The target is a type II toxin-antitoxin system RelE/ParE family toxin.

Target sequence: MSWEVRRTRRAEADLVDIWIYIAADSPAAAERVILKLEAAEGRLAEFPEMAPLREDLLPGVRAWAVGDYLIFYRVEPDAVEILRILHGARDLDDLIGG

Starting antibody Fv (heavy chain H: and light chain L:, each numbered sequentially; target residues take no prefix): VH: EVQLQQSGAELVRAGSSVKMSCKASGYTFTDHFMNWVKQRPGQGLEWIGYIFPGSGGAKYNEKFKGKTTLTVDKSSSTAYMQLRSLTSEDSAVYFCARNGHYLGSEFMDYWGQGTTLTVSS VL: DIQMTQTTSSLSASLGDRVTISCRASQDTFDNLNWYQQKPDGTVSLLIYYTNKLQSGVPSRFSGSGSGTDYSLTISNLEQEDIATYFCQQEFSPPFTFGGGTKLEIK

Modelled complex:
Amino acid sequence: MSWEVRRTRRAEADLVDIWIYIAADSPAAAERVILKLEAAEGRLAEFPEMAPLREDLLPGVRAWAVGDYLIFYRVEPDAVEILRILHGARDLDDLIGG
Amino acid sequence: EVQLQQSGAELVRAGSSVKMSCKASGYTFTDHFMNWVKQRPGQGLEWIGYIFPGSGGAKYNEKFKGKTTLTVDKSSSTAYMQLRSLTSEDSAVYFCARNGHYLGSEFMDYWGQGTTLTVSS
Amino acid sequence: DIQMTQTTSSLSASLGDRVTISCRASQDTFDNLNWYQQKPDGTVSLLIYYTNKLQSGVPSRFSGSGSGTDYSLTISNLEQEDIATYFCQQEFSPPFTFGGGTKLEIK
């Protein structure tokens, strides 16, 4: 049984920002990165506990690296909820509401 | 010093079942997927499936669903593969292989020595 | 399912040669392409991961390249110990599939 993938509004905005940033130089490269991130989200839905907990950031939040990006998510009873998708560690304060 | 030690060669009758083991040492067993891979004589490598020991969840190649069951024993750091309803097509060398992880990519970085299964009629 | 094709099943070369082994995927693997070596005694080991990253302990004469659907393993300055069968493998999308293998022999 696999979990459903759900994105917060903030995580959806993160993906748009990633697209805009990369597509300025190459729309093809931007598409490849988005597809890679979406595939990773699917893997996390199949194995919700595969990524380590980051309790140092927020209770129950897990983080998974995909290239230069980190997918931050939480496991819900019926879904993996994608909270943020951030480039490297540049915006850790944004994750914790800073 | 990651080591995967597989159980010894098996000779079994067609129609029966077999359960082989892969004992891991030198790393945190629950942090890495364990793959199983089949190699028939003179043929290539075929992915059977993998198991995440931290949760016990497994994913199978569709070709091997119904043929195989993957399990783990966390207390002994041992992964198991059971094959059932054996036929001559199941005669092969079976490998366990641990996944490493680097920036979202995964790869089978350490392999067991293989277990030879011979199915007789 | 992503199919992996190694069109050359057997390759002969001389010591000191530069050898290139090709691998083609039926669809983009997003650089999640690995290379494995199987010695004549049956021992399998990782050589290259993520297209071009060298596994620890592997000699620098091994290198990987490619992108999208086309990938290569290159062995420069071939040595006796490099006699083996070489498999490419994608680990982007289950089922994780291997190429058919390329057996390298010394002339």

Every structure and effect on binding here is a computed estimate, not a measurement.

## H:G57W in CDR-H2

Does H:G57W make this binder stickier to the target?

Prediction: No, much less sticky. H:Gly57 only grazes the target's Phe47, and with tryptophan there, no reliable binding pose emerges. The large ring may not fit, or the loop may need glycine's flexibility.

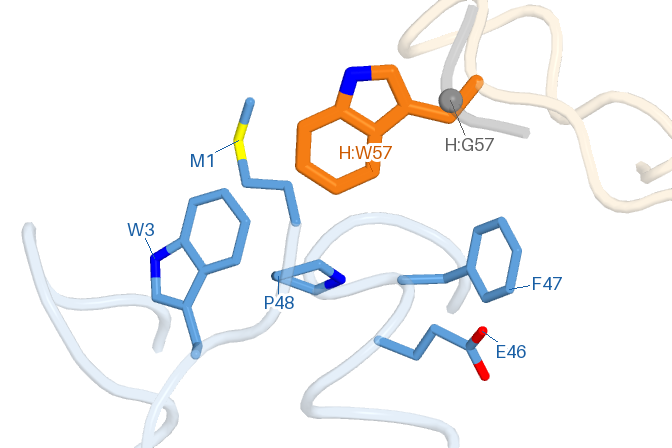
H:G57W near target Glu46, Phe47 and Pro48, with the old side chain gray, the new one orange and target residues blue. Throughout, dashed lines are the polar contacts of just the one model drawn; the text follows the consensus of the predictions, so the two can differ.

## L:D28A in CDR-L1

Is L:D28A worth making?

Prediction: Probably not; binding is expected to fall sharply. L:Asp28 forms a salt bridge with Arg32 on a target helix. Alanine has no charge to offer, which may be why the mutant cannot be placed confidently on the target.

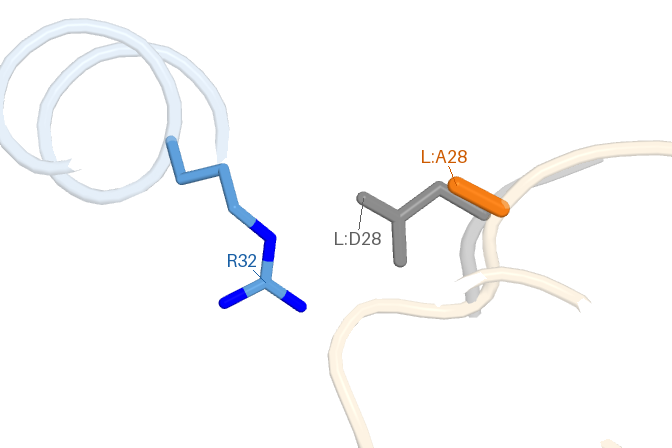
L:D28A laid onto the parent's pose, beside target Arg32.

## H:E106W in CDR-H3

Would H:E106W be a step backward for this binder?

Prediction: Yes, modelled binding worsens greatly. H:Glu106 pairs with the positive charge of Arg43, whereas the mutant finds no convincing pose. Both the lost salt bridge and the added bulk could contribute.

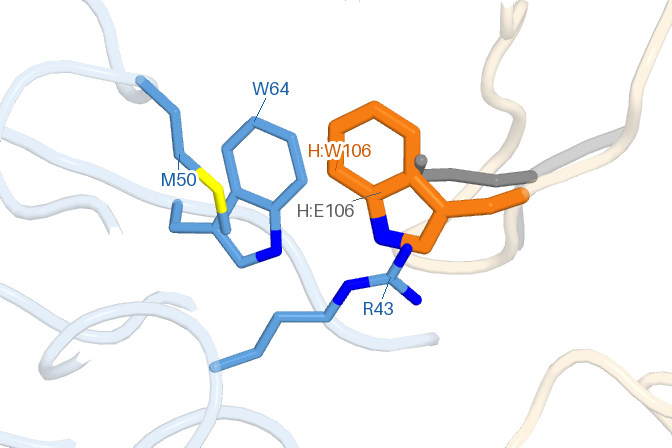
H:E106W with target Arg43, Met50 and Trp64.

## L:D31P in CDR-L1

Would the L:D31P mutant be a stronger or a weaker candidate for binding?

Prediction: Much weaker, it seems. L:Asp31 also forms a salt bridge with Arg32, and the pose becomes uncertain with proline. Proline removes the charge and restricts the backbone, so either could be responsible.

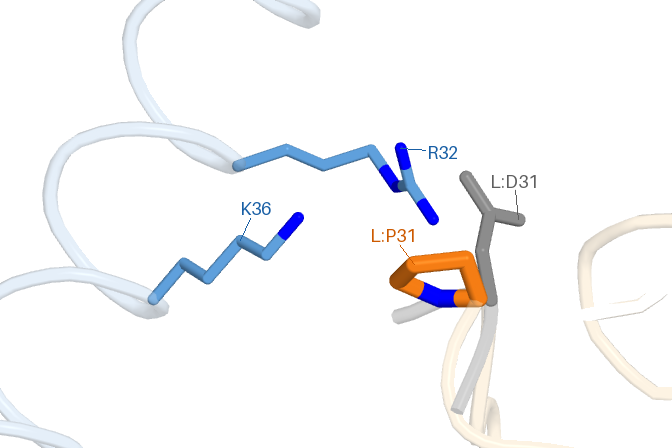
L:D31P laid onto the parent's pose, with target Arg32 and Lys36.

## L:N32D in CDR-L1

Does L:N32D improve recognition of the target?

Prediction: Yes, recognition improves. L:Asn32 has no consistent partner, but the similarly sized aspartate forms a salt bridge with Lys36. L:Phe30 also gains a backbone hydrogen bond to that lysine, while L:Tyr50 loses its hydrogen bond to it and H:His101 eases off Trp64. The new charge pair plausibly outweighs those losses. This mutant becomes the parent.

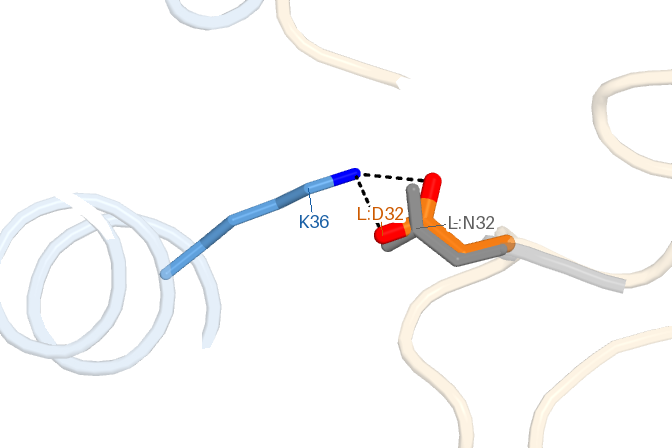
L:N32D beside target Lys36.

## H:K59N in CDR-H2

How would H:K59N change the interaction with the target?

Prediction: It would weaken it greatly. H:Lys59 lies against Glu46 and Phe47 and forms a salt bridge with the glutamate. The mutant adopts a different pose, with H:Asn59 against Met50. Lysine's reach and charge probably help set the binder's orientation.

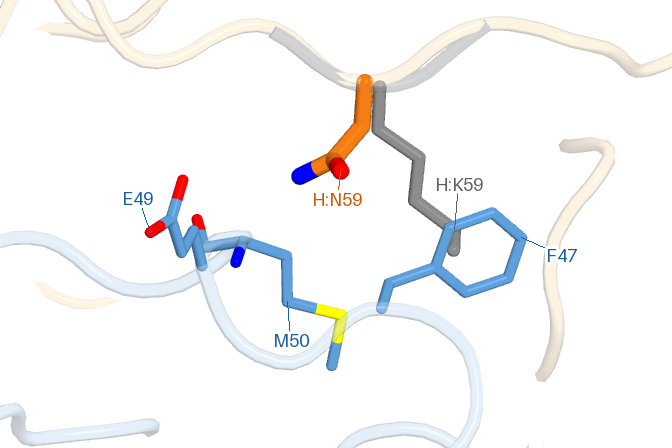
H:K59N with the parent laid onto the new pose, near target Phe47, Glu49 and Met50.

## H:L103E in CDR-H3

Does H:L103E make the binder stickier?

Prediction: No, about equally sticky. H:Leu103 rests against Gly67, and their backbones share a hydrogen bond. Glutamate loses the packing but keeps the bond, which may explain the tolerance. Elsewhere, H:His101 settles back against Trp64, and H:Lys59 loses its packing with Glu46 and Phe47. The parent keeps leucine.

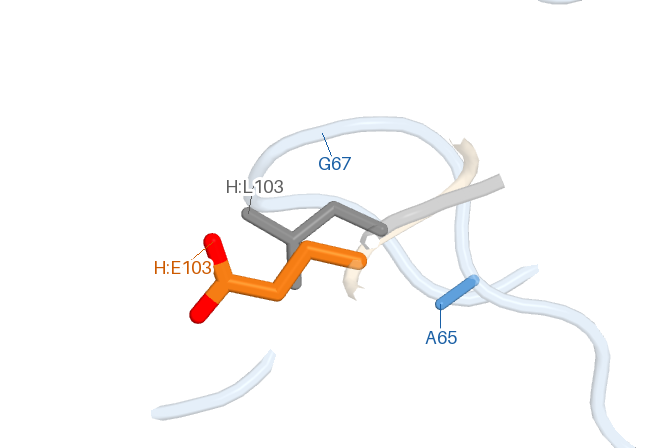
H:L103E with target Ala65 and Gly67.

## L:F30N in CDR-L1

What about L:F30N: is it worth it?

Prediction: Probably not; a large drop in binding is expected. L:Phe30 lies across Arg32, Leu35 and Lys36, with a backbone hydrogen bond to the lysine. The mutant has no dependable pose. Small, polar asparagine likely cannot cover the leucine and the hydrocarbon stems of its charged neighbours.

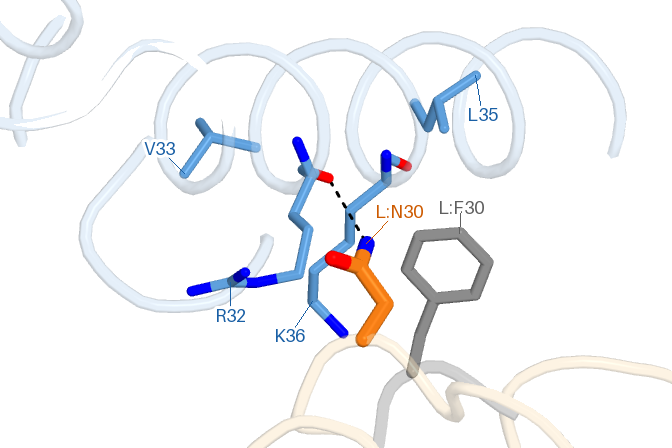
L:F30N with target Arg32, Leu35 and Lys36.

## H:S105D in CDR-H3

Would H:S105D set this binder back?

Prediction: Yes, computed binding is far worse. H:Ser105 just brushes Lys36, yet an aspartate here leaves the pose unresolved. The contacts do not explain why, though a charge with no well-placed partner can be costly to bury.

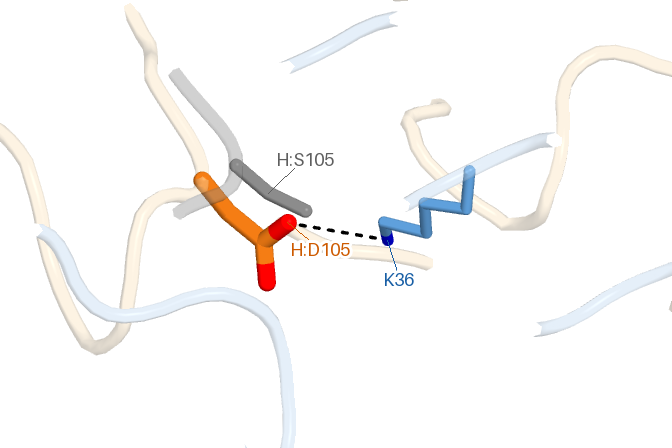
H:S105D beside target Lys36.

## H:L103R in CDR-H3

Would H:L103R make a stronger or a weaker candidate?

Prediction: Stronger, it seems. Arginine keeps leucine's packing and backbone bond with Gly67, adds a further hydrogen bond to that backbone, and forms a salt bridge with Asp68. Since glutamate is tolerated here, a long positive side chain looks like a bonus rather than a requirement. H:L103R joins L:N32D in the parent.

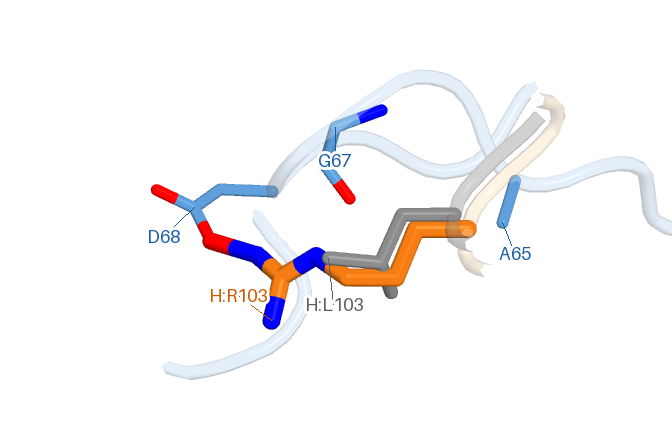
H:L103R with target Ala65, Gly67 and Asp68.

## H:G57W on the updated parent

With those substitutions in place, does H:G57W improve recognition?

Prediction: No, recognition worsens greatly. H:Gly57 still only skims Phe47, and tryptophan again yields no trustworthy pose. The problem appears to be local, and the gains elsewhere do not rescue it.

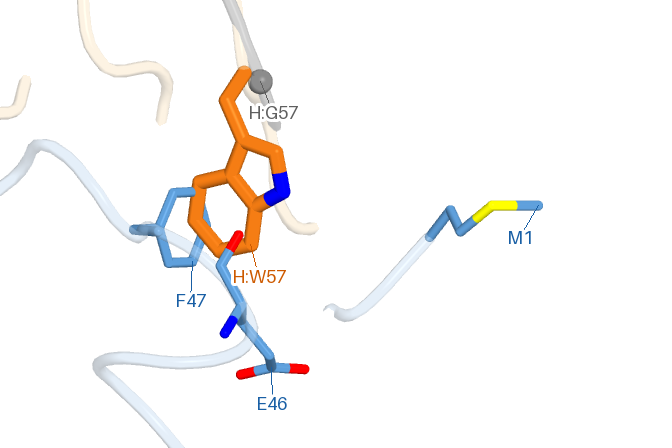
H:G57W laid onto the parent's pose, near target Met1, Glu46 and Phe47.

## H:F52D in CDR-H2

How would H:F52D change the interaction?

Prediction: It would weaken it severely. H:Phe52 nestles against the target loop carrying Phe47, Glu49 and Met50, while the mutant has no clear placement. Aspartate presumably gives up hydrophobic contact and may also repel Glu49.

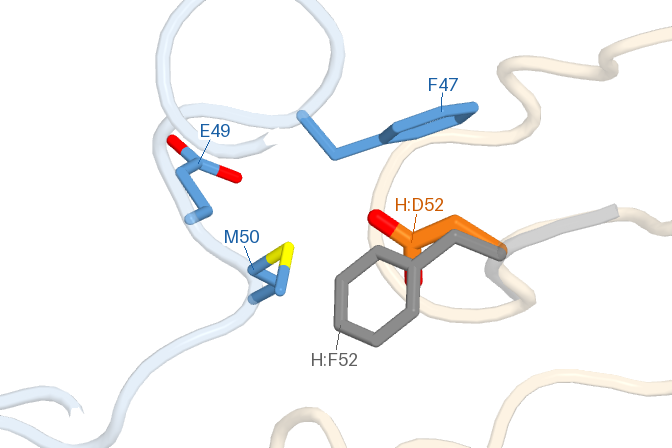
H:F52D laid onto the parent's pose, with target Phe47, Glu49 and Met50.

## H:H101Q in CDR-H3

Does H:H101Q make this binder stickier?

Prediction: Yes, stickier. H:His101 hardly reaches Trp64 in the parent, whereas glutamine sits against it. H:Arg103 loses its extra hydrogen bond to Gly67, and the backbone bond between H:Gly104 and Ala65 goes too. The flexible glutamine may fit the tryptophan well enough to compensate. H:H101Q is carried into the parent.

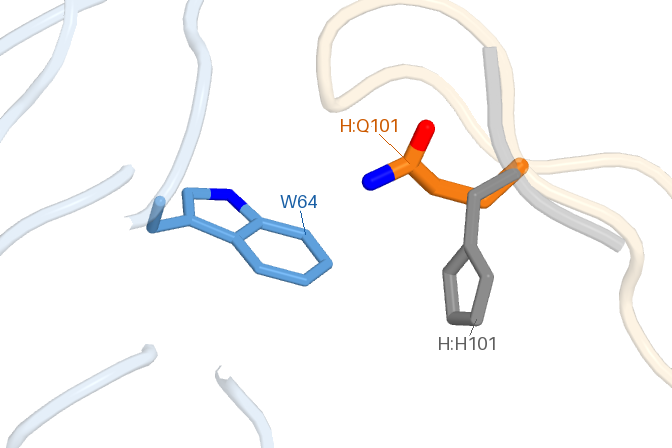
H:H101Q beside target Trp64.

## H:F33W in CDR-H1

Is H:F33W a worthwhile substitution?

Prediction: Probably not; binding is predicted to fall steeply. H:Phe33 fits against Arg43, Phe47 and Met50. Tryptophan keeps Phe47 and Met50 but loses Arg43, and H:Phe52 slips off Phe47. The larger ring seems to disturb a closely fitted cluster.

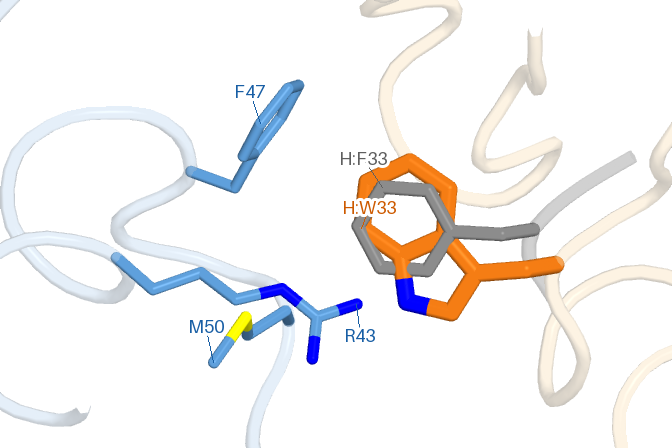
H:F33W with target Arg43, Phe47 and Met50.

## H:G54P in CDR-H2

Would H:G54P be a step backward?

Prediction: No, more like standing still. H:Gly54 has only a glancing contact with Glu49, and proline has no lasting contact at all. This spot apparently contributes little and tolerates a stiffer backbone. The parent keeps glycine.

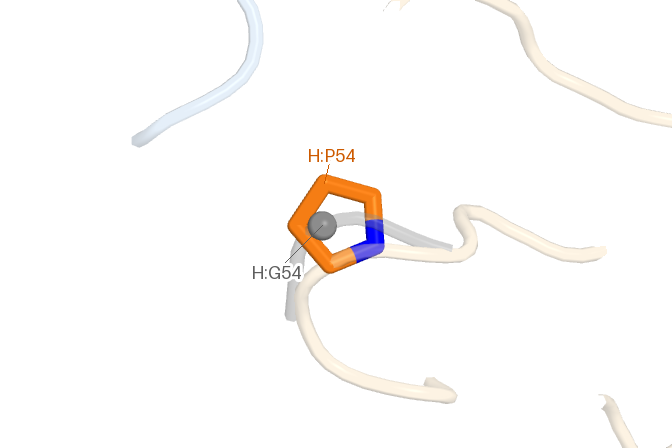
H:G54P, with no target residue close enough to draw.

## H:F33N in CDR-H1

Would the H:F33N mutant be a stronger or a weaker candidate?

Prediction: Far weaker, it seems. Of phenylalanine's contacts with Arg43, Phe47 and Met50, asparagine retains only a faint touch on Met50. H:Tyr50 loses its hydrogen bond to Arg43 and H:Phe52 leaves Phe47, although H:Gly104 regains its backbone bond with Ala65. Taken with the tryptophan result, this suggests that both size and hydrophobicity matter here.

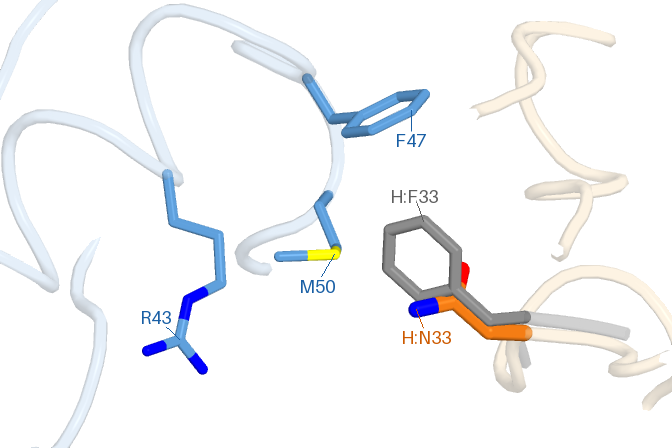
H:F33N with target Arg43, Phe47 and Met50.

## H:N99I in CDR-H3

Does H:N99I give better recognition of the target?

Prediction: No, recognition is much worse. Neither H:Asn99 nor isoleucine contacts the target consistently, and the mutant even restores the lost hydrogen bonds from H:Arg103 to Gly67 and H:Gly104 to Ala65. The contacts do not account for the drop; asparagine may support the loop from within.

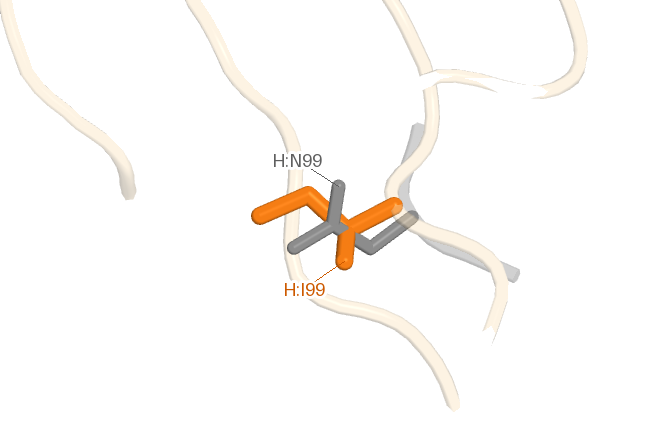
H:N99I, with no target residue near enough to show.

## What this target wants

The best design is L:N32D+H:L103R+H:H101Q. It is predicted to bind far better than the starting antibody, with a confidently modelled interface.

Final sequence: VH: EVQLQQSGAELVRAGSSVKMSCKASGYTFTDHFMNWVKQRPGQGLEWIGYIFPGSGGAKYNEKFKGKTTLTVDKSSSTAYMQLRSLTSEDSAVYFCARNGQYRGSEFMDYWGQGTTLTVSS VL: DIQMTQTTSSLSASLGDRVTISCRASQDTFDDLNWYQQKPDGTVSLLIYYTNKLQSGVPSRFSGSGSGTDYSLTISNLEQEDIATYFCQQEFSPPFTFGGGTKLEIK

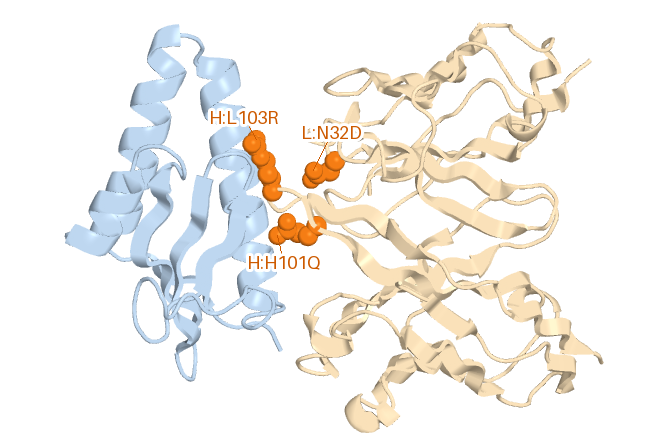
The final complex, with the target pale blue, the binder pale orange and the substituted side chains as orange spheres.

The predictions favor a binder that matches the target's charges site by site. That means acidic side chains at L:Asp28 and L:Asp31 for Arg32, L:Asp32 for Lys36 and H:Glu106 for Arg43. It also means long basic ones at H:Lys59 for Glu46 and H:Arg103 for Asp68, with the backbone of H:Arg103 bonded to Gly67.

They also favor well-fitted rings: H:Phe33 and H:Phe52 on the Phe47 and Met50 patch, and L:Phe30 on the helix around Leu35. Against Trp64, H:Gln101 does better than histidine. H:Tyr50 meets Arg43 and Phe47, and L:Phe92 covers Ala39, though neither is tested by substitution.

The changes to avoid, by these predictions, are removing the salt bridges to Arg32, Arg43 or Glu46, swapping interface phenylalanines for small polar residues, and putting tryptophan at H:Phe33 or H:Gly57. Little contact does not make a position free to change: aspartate at H:Ser105 and isoleucine at H:Asn99 both carry a heavy predicted cost.